# Mutating a minibinder against a YbaK domain protein

The starting design was a 92-residue minibinder that laid a β-sheet and a long loop against its target, a YbaK/aminoacyl-tRNA synthetase-associated domain-containing protein.

Target sequence: MLEVERLLTEKGIKYRLIELTGRAMTVADVARYSKGDINVREICKTVIMKDGEGGYYAFFLVGTDHVDLIKARRLTGKNLRIANPAEVRDSANVDPGAVCPLTLRIPLIVDSRITALKHVNFGSGHHLYGIEMKTRDLLRIFPYTVADIAE

Starting design: MKLKPGEKYELQVWIKKDGNEKIFKVLREYGAEGFPVEDGQIVWELKIKNKKEFEKLEKLLKALVIEDNEVIIYALPYDFFFYSEDPLIIKK

This is the structural model for those sequences.
């Protein structure tokens, strides 16, 4: 059982575990490799950014969107850049592409466009599994900052 | 490093701060923003429209790189979740 599954079970949150046939790099890969039915517009990603002071931030957004660095820097007051693969491993203790937003030990900001989705589909911490849950449960139960941080 | 034709990319270009002003001028002409980091390097971030634009930039950087320096390029296709783990390395 993945760490995220234990977390969601302990909180009484319904979720769907989605098995993938291979490591996904893109939204299209998630759609192609998923063994279950999914809504591609609900596929999300977690972008880890490093500040100039050794700290990290995570941004959770629609998978086909991009973080707006100006908005992200304004929100945090930090000079942020996107983490390279080694920095993702350092901050999230997983390979890139496997990042789970719910089990991170760094601040997470949710893009405001996420609030328009009925479900969110995201990385589980393991490259062969995704998690799908209701957006309302994410926003109601987890105390994440919601802000406009996408282009 | 593999780039798909016709796709947009975000690049991170890593290079030493000292001695590379010609490369910085090229990167700024491409709209790049530079961020000083540890070990005397600058990380430049820029967007490119497609593979053809990347190949033009690569040729310019190869022409300008000096001995005992290297340029490291990570690419993030707009539809990819993460930077490539197989960067392009340019050196003399």
């Amino acid at each position: 059982m993945l760490e995220v599954e234990r977390l969601l079970t302990e909180k009484g949150i319904k979720y769907r575990l989605i098995e993938l046939t291979g490591r996904a790099m893109t939204v299209a890969d998630v759609a192609r490799y998923s063994k279950g039915d999914i809504n591609v517009r609900e596929i999300c990603k977690t972008v880890i950014m490093k500040d100039g002071e050794g700290g990290y931030y995570a941004f959770f957004l629609v998978g086909t969107d991009h973080v707006d660095l100006i908005k992200a820097r304004r929100l945090t007051g930090k000079n942020l850049r996107i983490a390279n693969p080694a920095e993702v491993r350092d901050s999230a203790n997983v390979d890139p592409g496997a990042v789970c937003p719910l089990t991170l030990r760094i601040p997470l900001i949710v893009d405001s466009r996420i609030t328009a989705l009925k479900h969110v589909n995201f990385g589980s911490g393991h490259h062969l599994y995704g998690i799908e849950m209701k957006t309302r449960d994410l926003l109601r139960i987890f105390p994440y900052t919601v802000a406009d941080i996408a282009e | 490093m593999k780039l798909k034709p016709g796709e947009k990319y975000e690049l991170q270009v890593w290079i030493k701060k000292d001695g590379n002003e010609k490369i910085f001028k090229v990167l700024r002409e491409y709209g790049a923003e530079g961020f000083p980091v540890e070990d005397g390097q600058i990380v430049w971030e820029l967007k490119i429209k497609n593979k053809k634009e990347f190949e033009k930039l690569e040729k310019l950087l190869k022409a300008l790189v000096i001995e005992d320096n290297e340029v490291i390029i990570y690419a993030l296709p707009y539809d990819f979740f993460f930077y490539s783990e197989d960067p392009l390395i340019i050196k003399k």

On the binder's sheet, Trp14, Val43 and Glu45 surrounded target Arg81, while Gln12 hydrogen-bonded to the backbone of target Ile82. The loop presented the aromatic residues Tyr78, Phe80, Phe81, Phe82 and Tyr83, with the three phenylalanines gathered around target Met25.

All structures and outcomes here come from a computational model and, though plausible, have not been checked by experiment. Each candidate carried several binder mutations and was compared with the working design, the best found up to that point.

## Glu33 to Leu and Phe35 to Trp

This pair in the second strand was predicted to be damaging. Glu33 had formed a salt bridge with target Arg73, and Phe35 had rested against target Arg73 and Asn79. The candidate could not be placed reliably, but leucine cannot supply the lost charge, and tryptophan may have been too bulky.

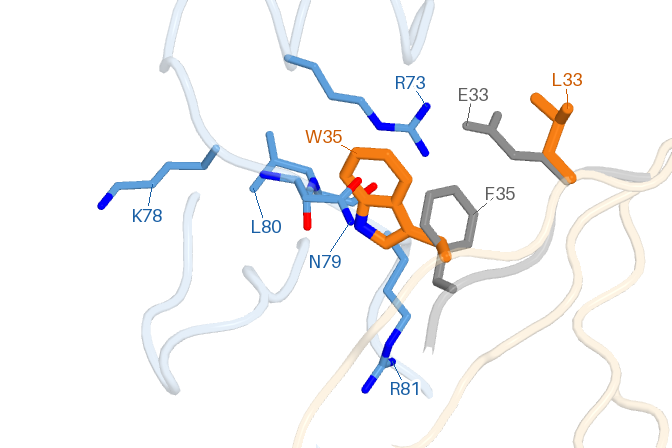
Phe35 to Trp and Glu33 to Leu, overlaid on the earlier pose near target Arg73 and Asn79, with old side chains gray, new ones orange and target residues blue. Throughout, dashed lines are the polar contacts of just the one model drawn; the description keeps to bonds found in a majority of the models.

## Glu33 to His, Phe35 to Leu and Phe81 to Pro

Predicted binding was weaker, and the binder's position became uncertain. Phe81 had shared a backbone hydrogen bond with target Met25 and touched target Thr26, Val27, Val30, Ile43 and Lys45. Proline lacks an amide hydrogen and may have distorted this arrangement, although removing the Glu33 charge could also have contributed.

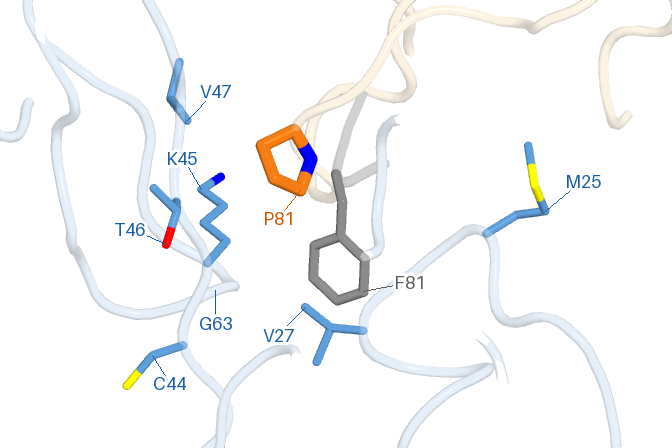
Phe81 to Pro, with target Met25, Val27 and Lys45.

## Lys47 to Arg, Tyr78 to Asp and Phe81 to Leu

These mutations were predicted to be tolerated, but brought no clear gain and were not kept. Arg47, on the third strand, preserved a salt bridge with target Glu151. Asp78 stayed against target His66 without the earlier backbone hydrogen bond. Leu81 reached less of the surface but retained the backbone bond to target Met25, suggesting that a ring was dispensable here.

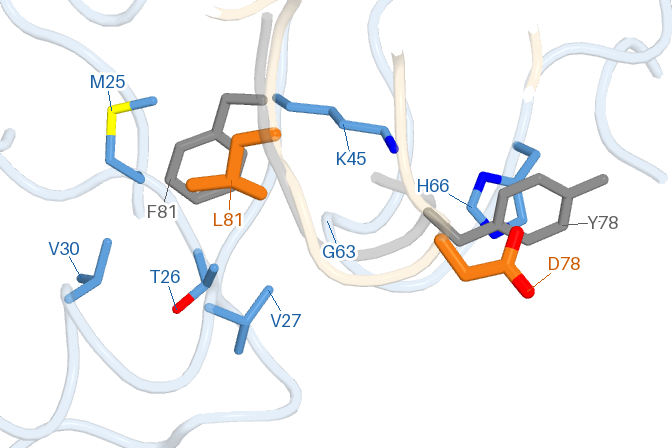
Phe81 to Leu and Tyr78 to Asp, with target Met25, Lys45 and His66.

## Asp79 to Ser and Tyr83 to Pro

The candidate scored below the working design and had no dependable placement. Asp79 had only grazed the target, whereas Tyr83 had covered target Ile82 and Pro85. Proline may have sacrificed that packing while constraining the loop.

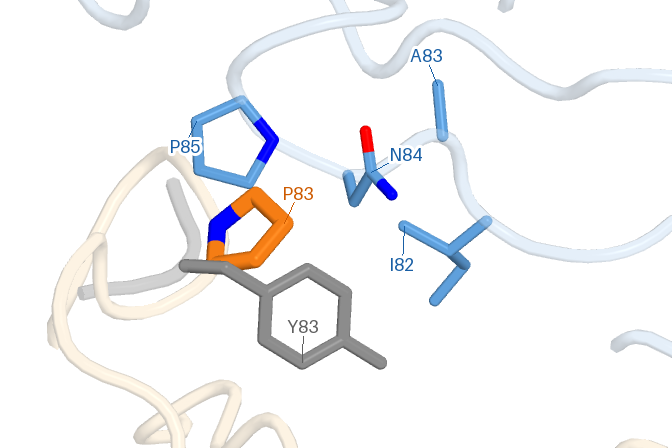
Tyr83 to Pro, with target Ile82 through Pro85.

## Glu10 to Ala, Glu38 to Ile and Phe81 to Trp

Together these were predicted to destabilize the complex. Both glutamates lay on strands at the fringe of the interface, so suspicion fell on fitting a larger ring into the closely surrounded position 81. No trustworthy structure emerged to confirm this.

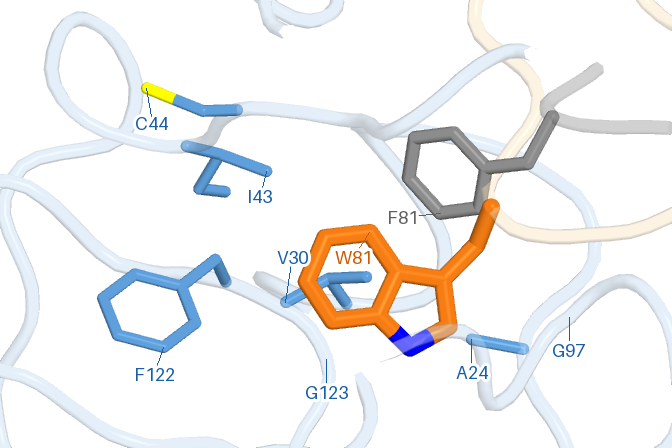
Phe81 to Trp, with target Val30, Ile43 and Phe122.

## Glu38 to Gln, Phe82 to Ile and Glu85 to Ser

Predicted binding was much weaker, and the new contacts could not be assigned. In the loop, Phe82 had lain against target Met25, Pro96 and Gly97, while Glu85 had paired with target Arg23 and Arg89. Branched isoleucine may fit a proline and glycine surface less well than a flat ring, and serine cannot form salt bridges.

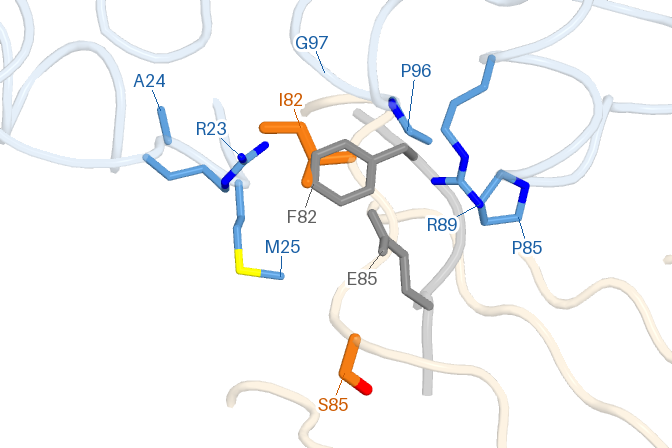
Phe82 to Ile and Glu85 to Ser, with target Arg23, Arg89 and Pro96.

## Phe81 to Tyr and Ser84 to Asp

This combination was predicted to be harmful and left the binding geometry unresolved. Tyrosine may have brought a hydroxyl into the largely nonpolar surroundings of Phe81. Ser84 had only brushed target Pro85, but a new charge there could also have disturbed the loop.

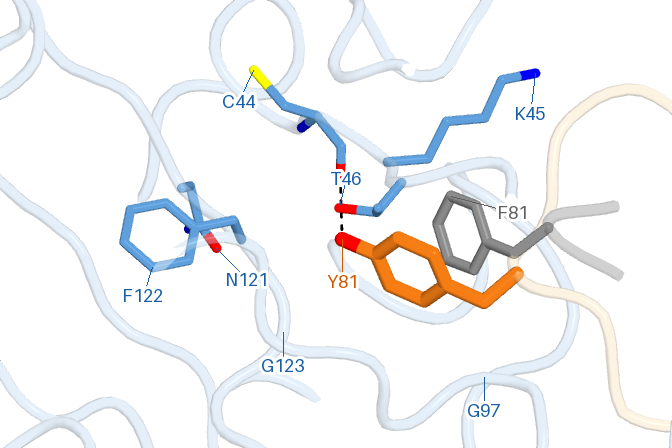
Phe81 to Tyr, with target Cys44, Lys45 and Phe122.

## Phe80 to Met and Ile90 to Leu

The pair was predicted to be harmless, though it was not carried forward. Flexible, nonpolar Met80 covered target Met25 and Thr26 as phenylalanine had. Position 90, on the fifth strand, made no lasting contact with either side chain. Elsewhere, binder Glu10 drew near the like-charged target Glu151.

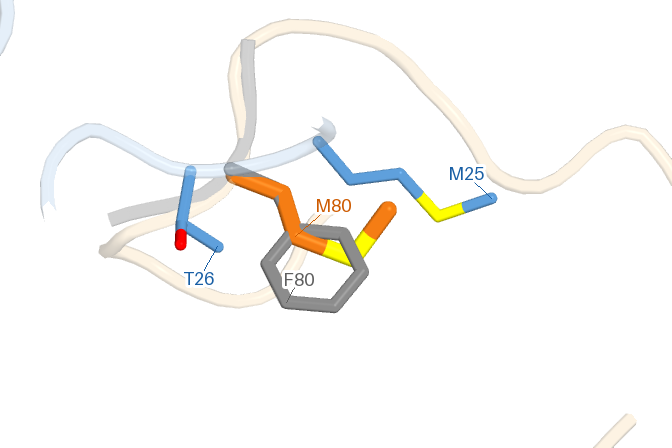
Phe80 to Met, with target Met25 and Thr26.

## Val37 to Lys, Phe81 to His and Glu85 to Tyr

This candidate scored far below the working design. Its placement was unreliable, but each mutation had a plausible cost. Lys37 put a positive charge on the second strand near target Arg81, His81 made a hydrophobic contact more polar, and Tyr85 removed the partner of two target arginines.

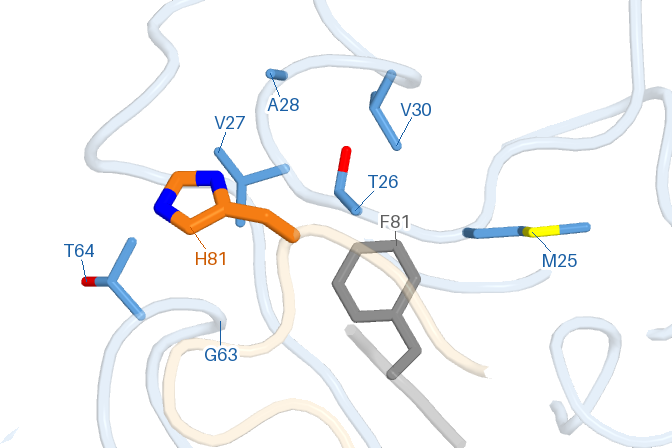
Phe81 to His, overlaid on the earlier pose near target Met25, Val27 and Val30.

## Trp14 to Tyr, Lys47 to Arg and Tyr78 to Asp

These mutations were predicted to be advantageous, and all three entered the working design. On the first strand, Trp14 had simply leaned on target Arg81, whereas Tyr14 hydrogen-bonded to target Arg81 and Asn84. Asp78 kept the backbone bond to target His66. Arg47 lost the salt bridge, and binder Glu45 lost its bond to the backbone of target Ile82.

Arg47 and Asp78 had already appeared in a neutral candidate, which pointed to tyrosine suiting this polar patch. That candidate also carried Leu81, however, so the comparison did not isolate Tyr14.

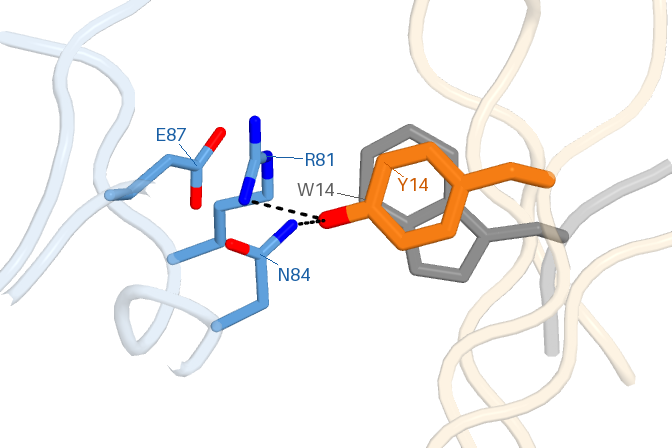
Trp14 to Tyr, with target Arg81, Asn84 and Glu87.

## Gln12 to Ser, Phe80 to Trp and Tyr83 to Asp

Predicted binding weakened, and the binder shifted on the target. Ser12, probably too short, lost the bond to the backbone of target Ile82. Trp80 left target Met25 and Thr26 for Val47, and Asp83 gave up the tyrosine's packing. New contacts, including a salt bridge from binder Lys4 to target Asp29, apparently did not compensate.

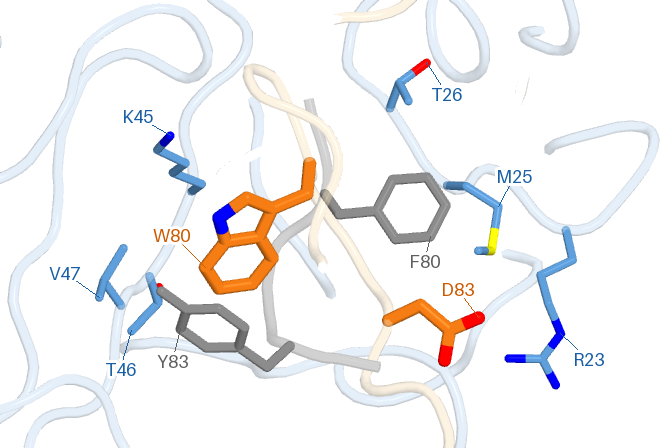
Tyr83 to Asp and Phe80 to Trp, with the old binder overlaid on the new pose near target Met25, Thr26 and Val47.

## Gln12 to Leu, Tyr14 to Asn and Phe80 to Ile

The set was predicted to be severely damaging, with no credible bound arrangement. Leucine cannot make the side-chain hydrogen bond of Gln12, and asparagine probably lacked the reach of Tyr14. Isoleucine may also have fitted poorly against target Met25 and Thr26.

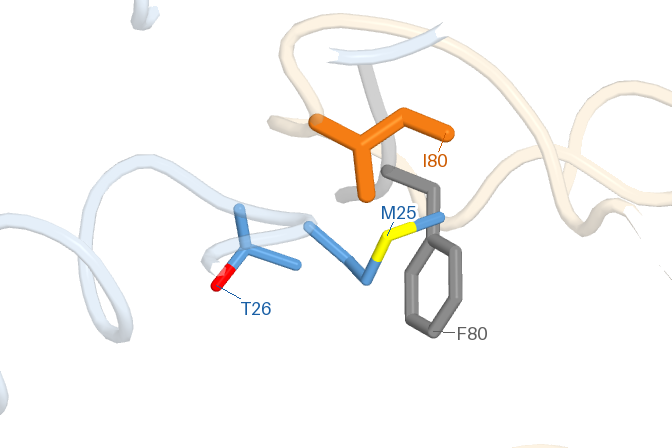
Phe80 to Ile, with target Met25 and Thr26.

## Gln12 to Lys, Val37 to Thr and Leu76 to Ile

These sheet mutations were predicted to destabilize the complex greatly. Val37 and Leu76 had made only glancing contact with target Arg81 and Ile82, respectively. Replacing neutral Gln12 with a positive charge near that arginine was a possible cause, but the structure was too uncertain to tell.

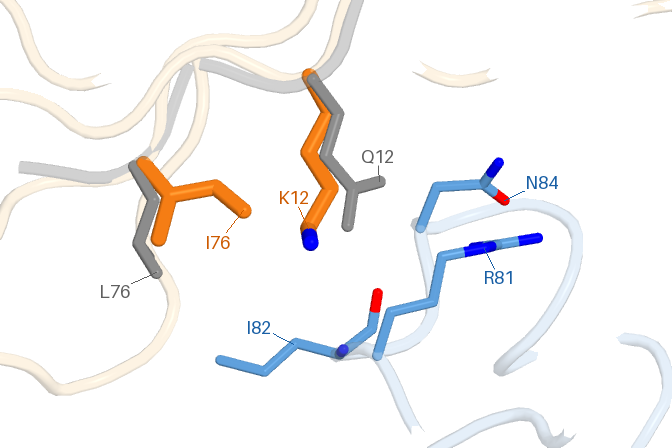
Gln12 to Lys and Leu76 to Ile, overlaid on the earlier pose near target Arg81, Ile82 and Asn84.

## Phe35 to Ala and Asp79 to Pro

Predicted binding was far weaker. Small Ala35 no longer reached target Asn79, and Pro79 lay against target Thr64 and His66 instead of Thr26. The binder moved, and both the packing of Phe80 and the backbone bond of Phe81 with target Met25 disappeared. Less support from the sheet, a stiffer loop, or both may have been responsible.

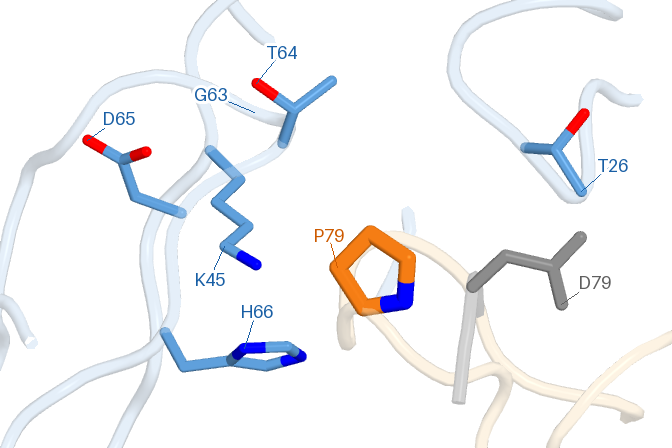
Asp79 to Pro, with target Thr26, Thr64 and His66.

## Glu10 to Asp and Phe35 to Leu

This pair was predicted to be helpful and was carried forward. Neither acid at position 10 made a stable contact, and Leu35 only skimmed target Asn79, where phenylalanine had packed. The contacts did not explain the gain. Leu35 had earlier appeared in a lower-scoring candidate, a reminder that a group's outcome need not apply to each member.

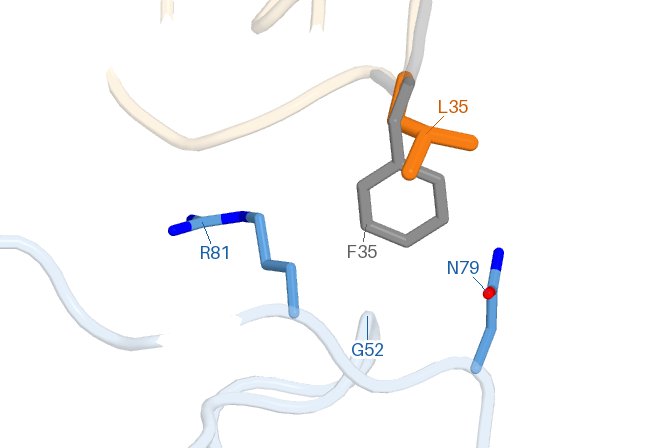
Phe35 to Leu, with target Gly52, Asn79 and Arg81.

## Glu45 to Ile, Phe81 to Leu and Tyr83 to Asn

The candidate scored above the working design and replaced it. Ile45, on the third strand, still lay against target Arg81, and Leu81 kept the backbone bond to target Met25. Asn83 exchanged packing against target Ile82 for a hydrogen bond to the backbone of target Ala83, a role suited to its small amide.

Binder Asp10 also gained a bond to target His66, while Gln12 lost its hydrogen bond. Binder Glu38 lost both a salt bridge with target Lys50 and a probably repulsive approach to target Glu87. No single mutation could be credited.

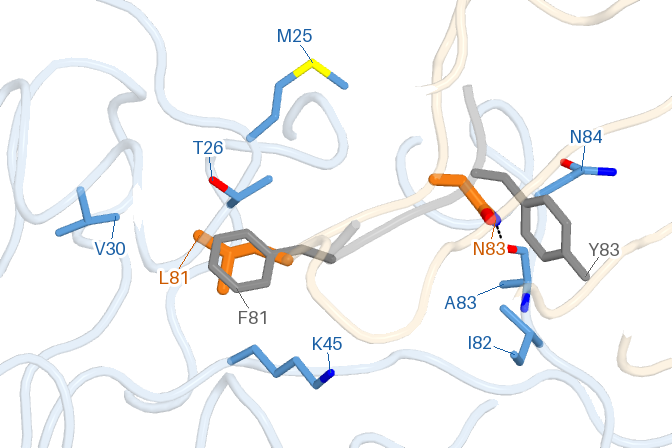
Phe81 to Leu and Tyr83 to Asn, with target Met25, Lys45 and Ala83.

## Glu33 to Thr, Arg47 to Asn and Phe82 to Gln

These mutations were predicted to be very harmful. Thr33 lost the salt bridge with target Arg73. Arg47 had by now engaged target His66 and Glu151, and Asn47 held neither. Gln82 stayed in place and added a bond to the backbone of target Gly97, but this apparently could not offset losing two salt bridges, a ring and the contacts of binder Asp10.

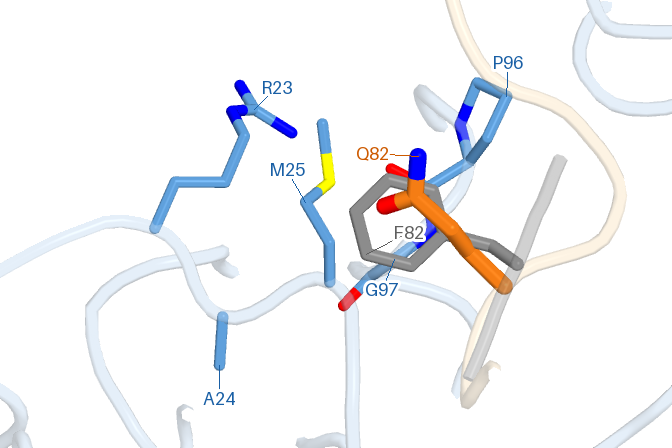
Phe82 to Gln, with target Met25, Pro96 and Gly97.

## Phe82 to Tyr and Ser84 to Pro

The pair was predicted to stabilize the complex, and both mutations were kept. Tyr82 held a ring against target Met25, Pro96 and Gly97, though no longer against Arg23 and Ala24. Pro84, like the serine, made only light contact and may have acted by shaping the loop. Consistent with that, binder Asp79 gained a backbone hydrogen bond with target Val27, and Phe80 met target Lys45. Some sheet contacts lapsed, including that of Ile45 with target Arg81.

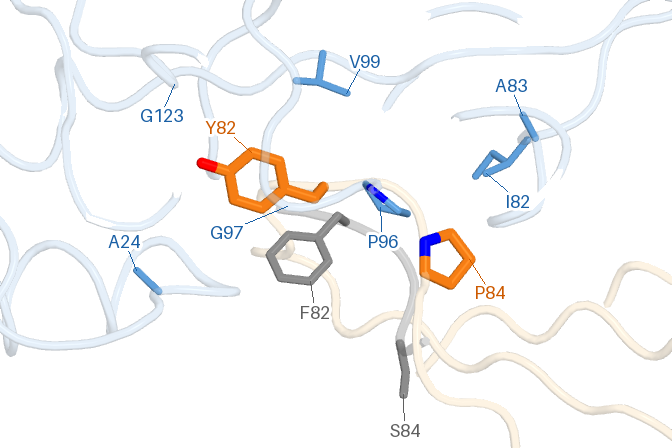
Phe82 to Tyr and Ser84 to Pro, with target Ile82, Ala83, Pro96 and Gly97.

## The final design and what the target wants

That candidate was the best overall, with predicted binding far stronger than at the start and a confidently modelled interface. It carried the new residues Asp10, Tyr14, Leu35, Ile45, Arg47, Asp78, Leu81, Tyr82, Asn83 and Pro84.

Final design: MKLKPGEKYDLQVYIKKDGNEKIFKVLREYGAEGLPVEDGQIVWILRIKNKKEFEKLEKLLKALVIEDNEVIIYALPDDFLYNPEDPLIIKK

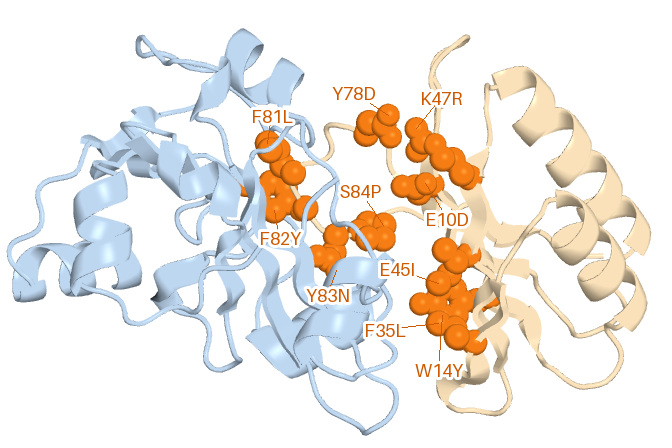
The final complex, with the target pale blue, the binder pale orange and side chains that differ from the start as orange spheres.

On the binder's sheet, the predictions favor well-placed polar groups: Asp10 for target His66, Gln12 for the backbone of target Ile82, Tyr14 for target Arg81 and Asn84, and Glu33 for target Arg73. Binder Leu35, Leu76 and Tyr74 supply packing against target Arg81, Ile82 and Pro85, respectively.

In the loop, they favor a backbone that can hydrogen-bond to target Met25, Val27 and Lys45. The preferred side chains are phenylalanine or methionine at binder position 80, leucine or phenylalanine at 81, and an aromatic ring at 82. They also favor Asn83, which in the final model bonded to the backbone of target Ile48 and Ala83, followed by Pro84 and Glu85.

The predictions argue against proline at binder positions 79, 81 or 83, larger or more polar rings at 81, and replacing Gln12, Glu33 or Glu85. Because every candidate combined mutations, each of these preferences remains an inference.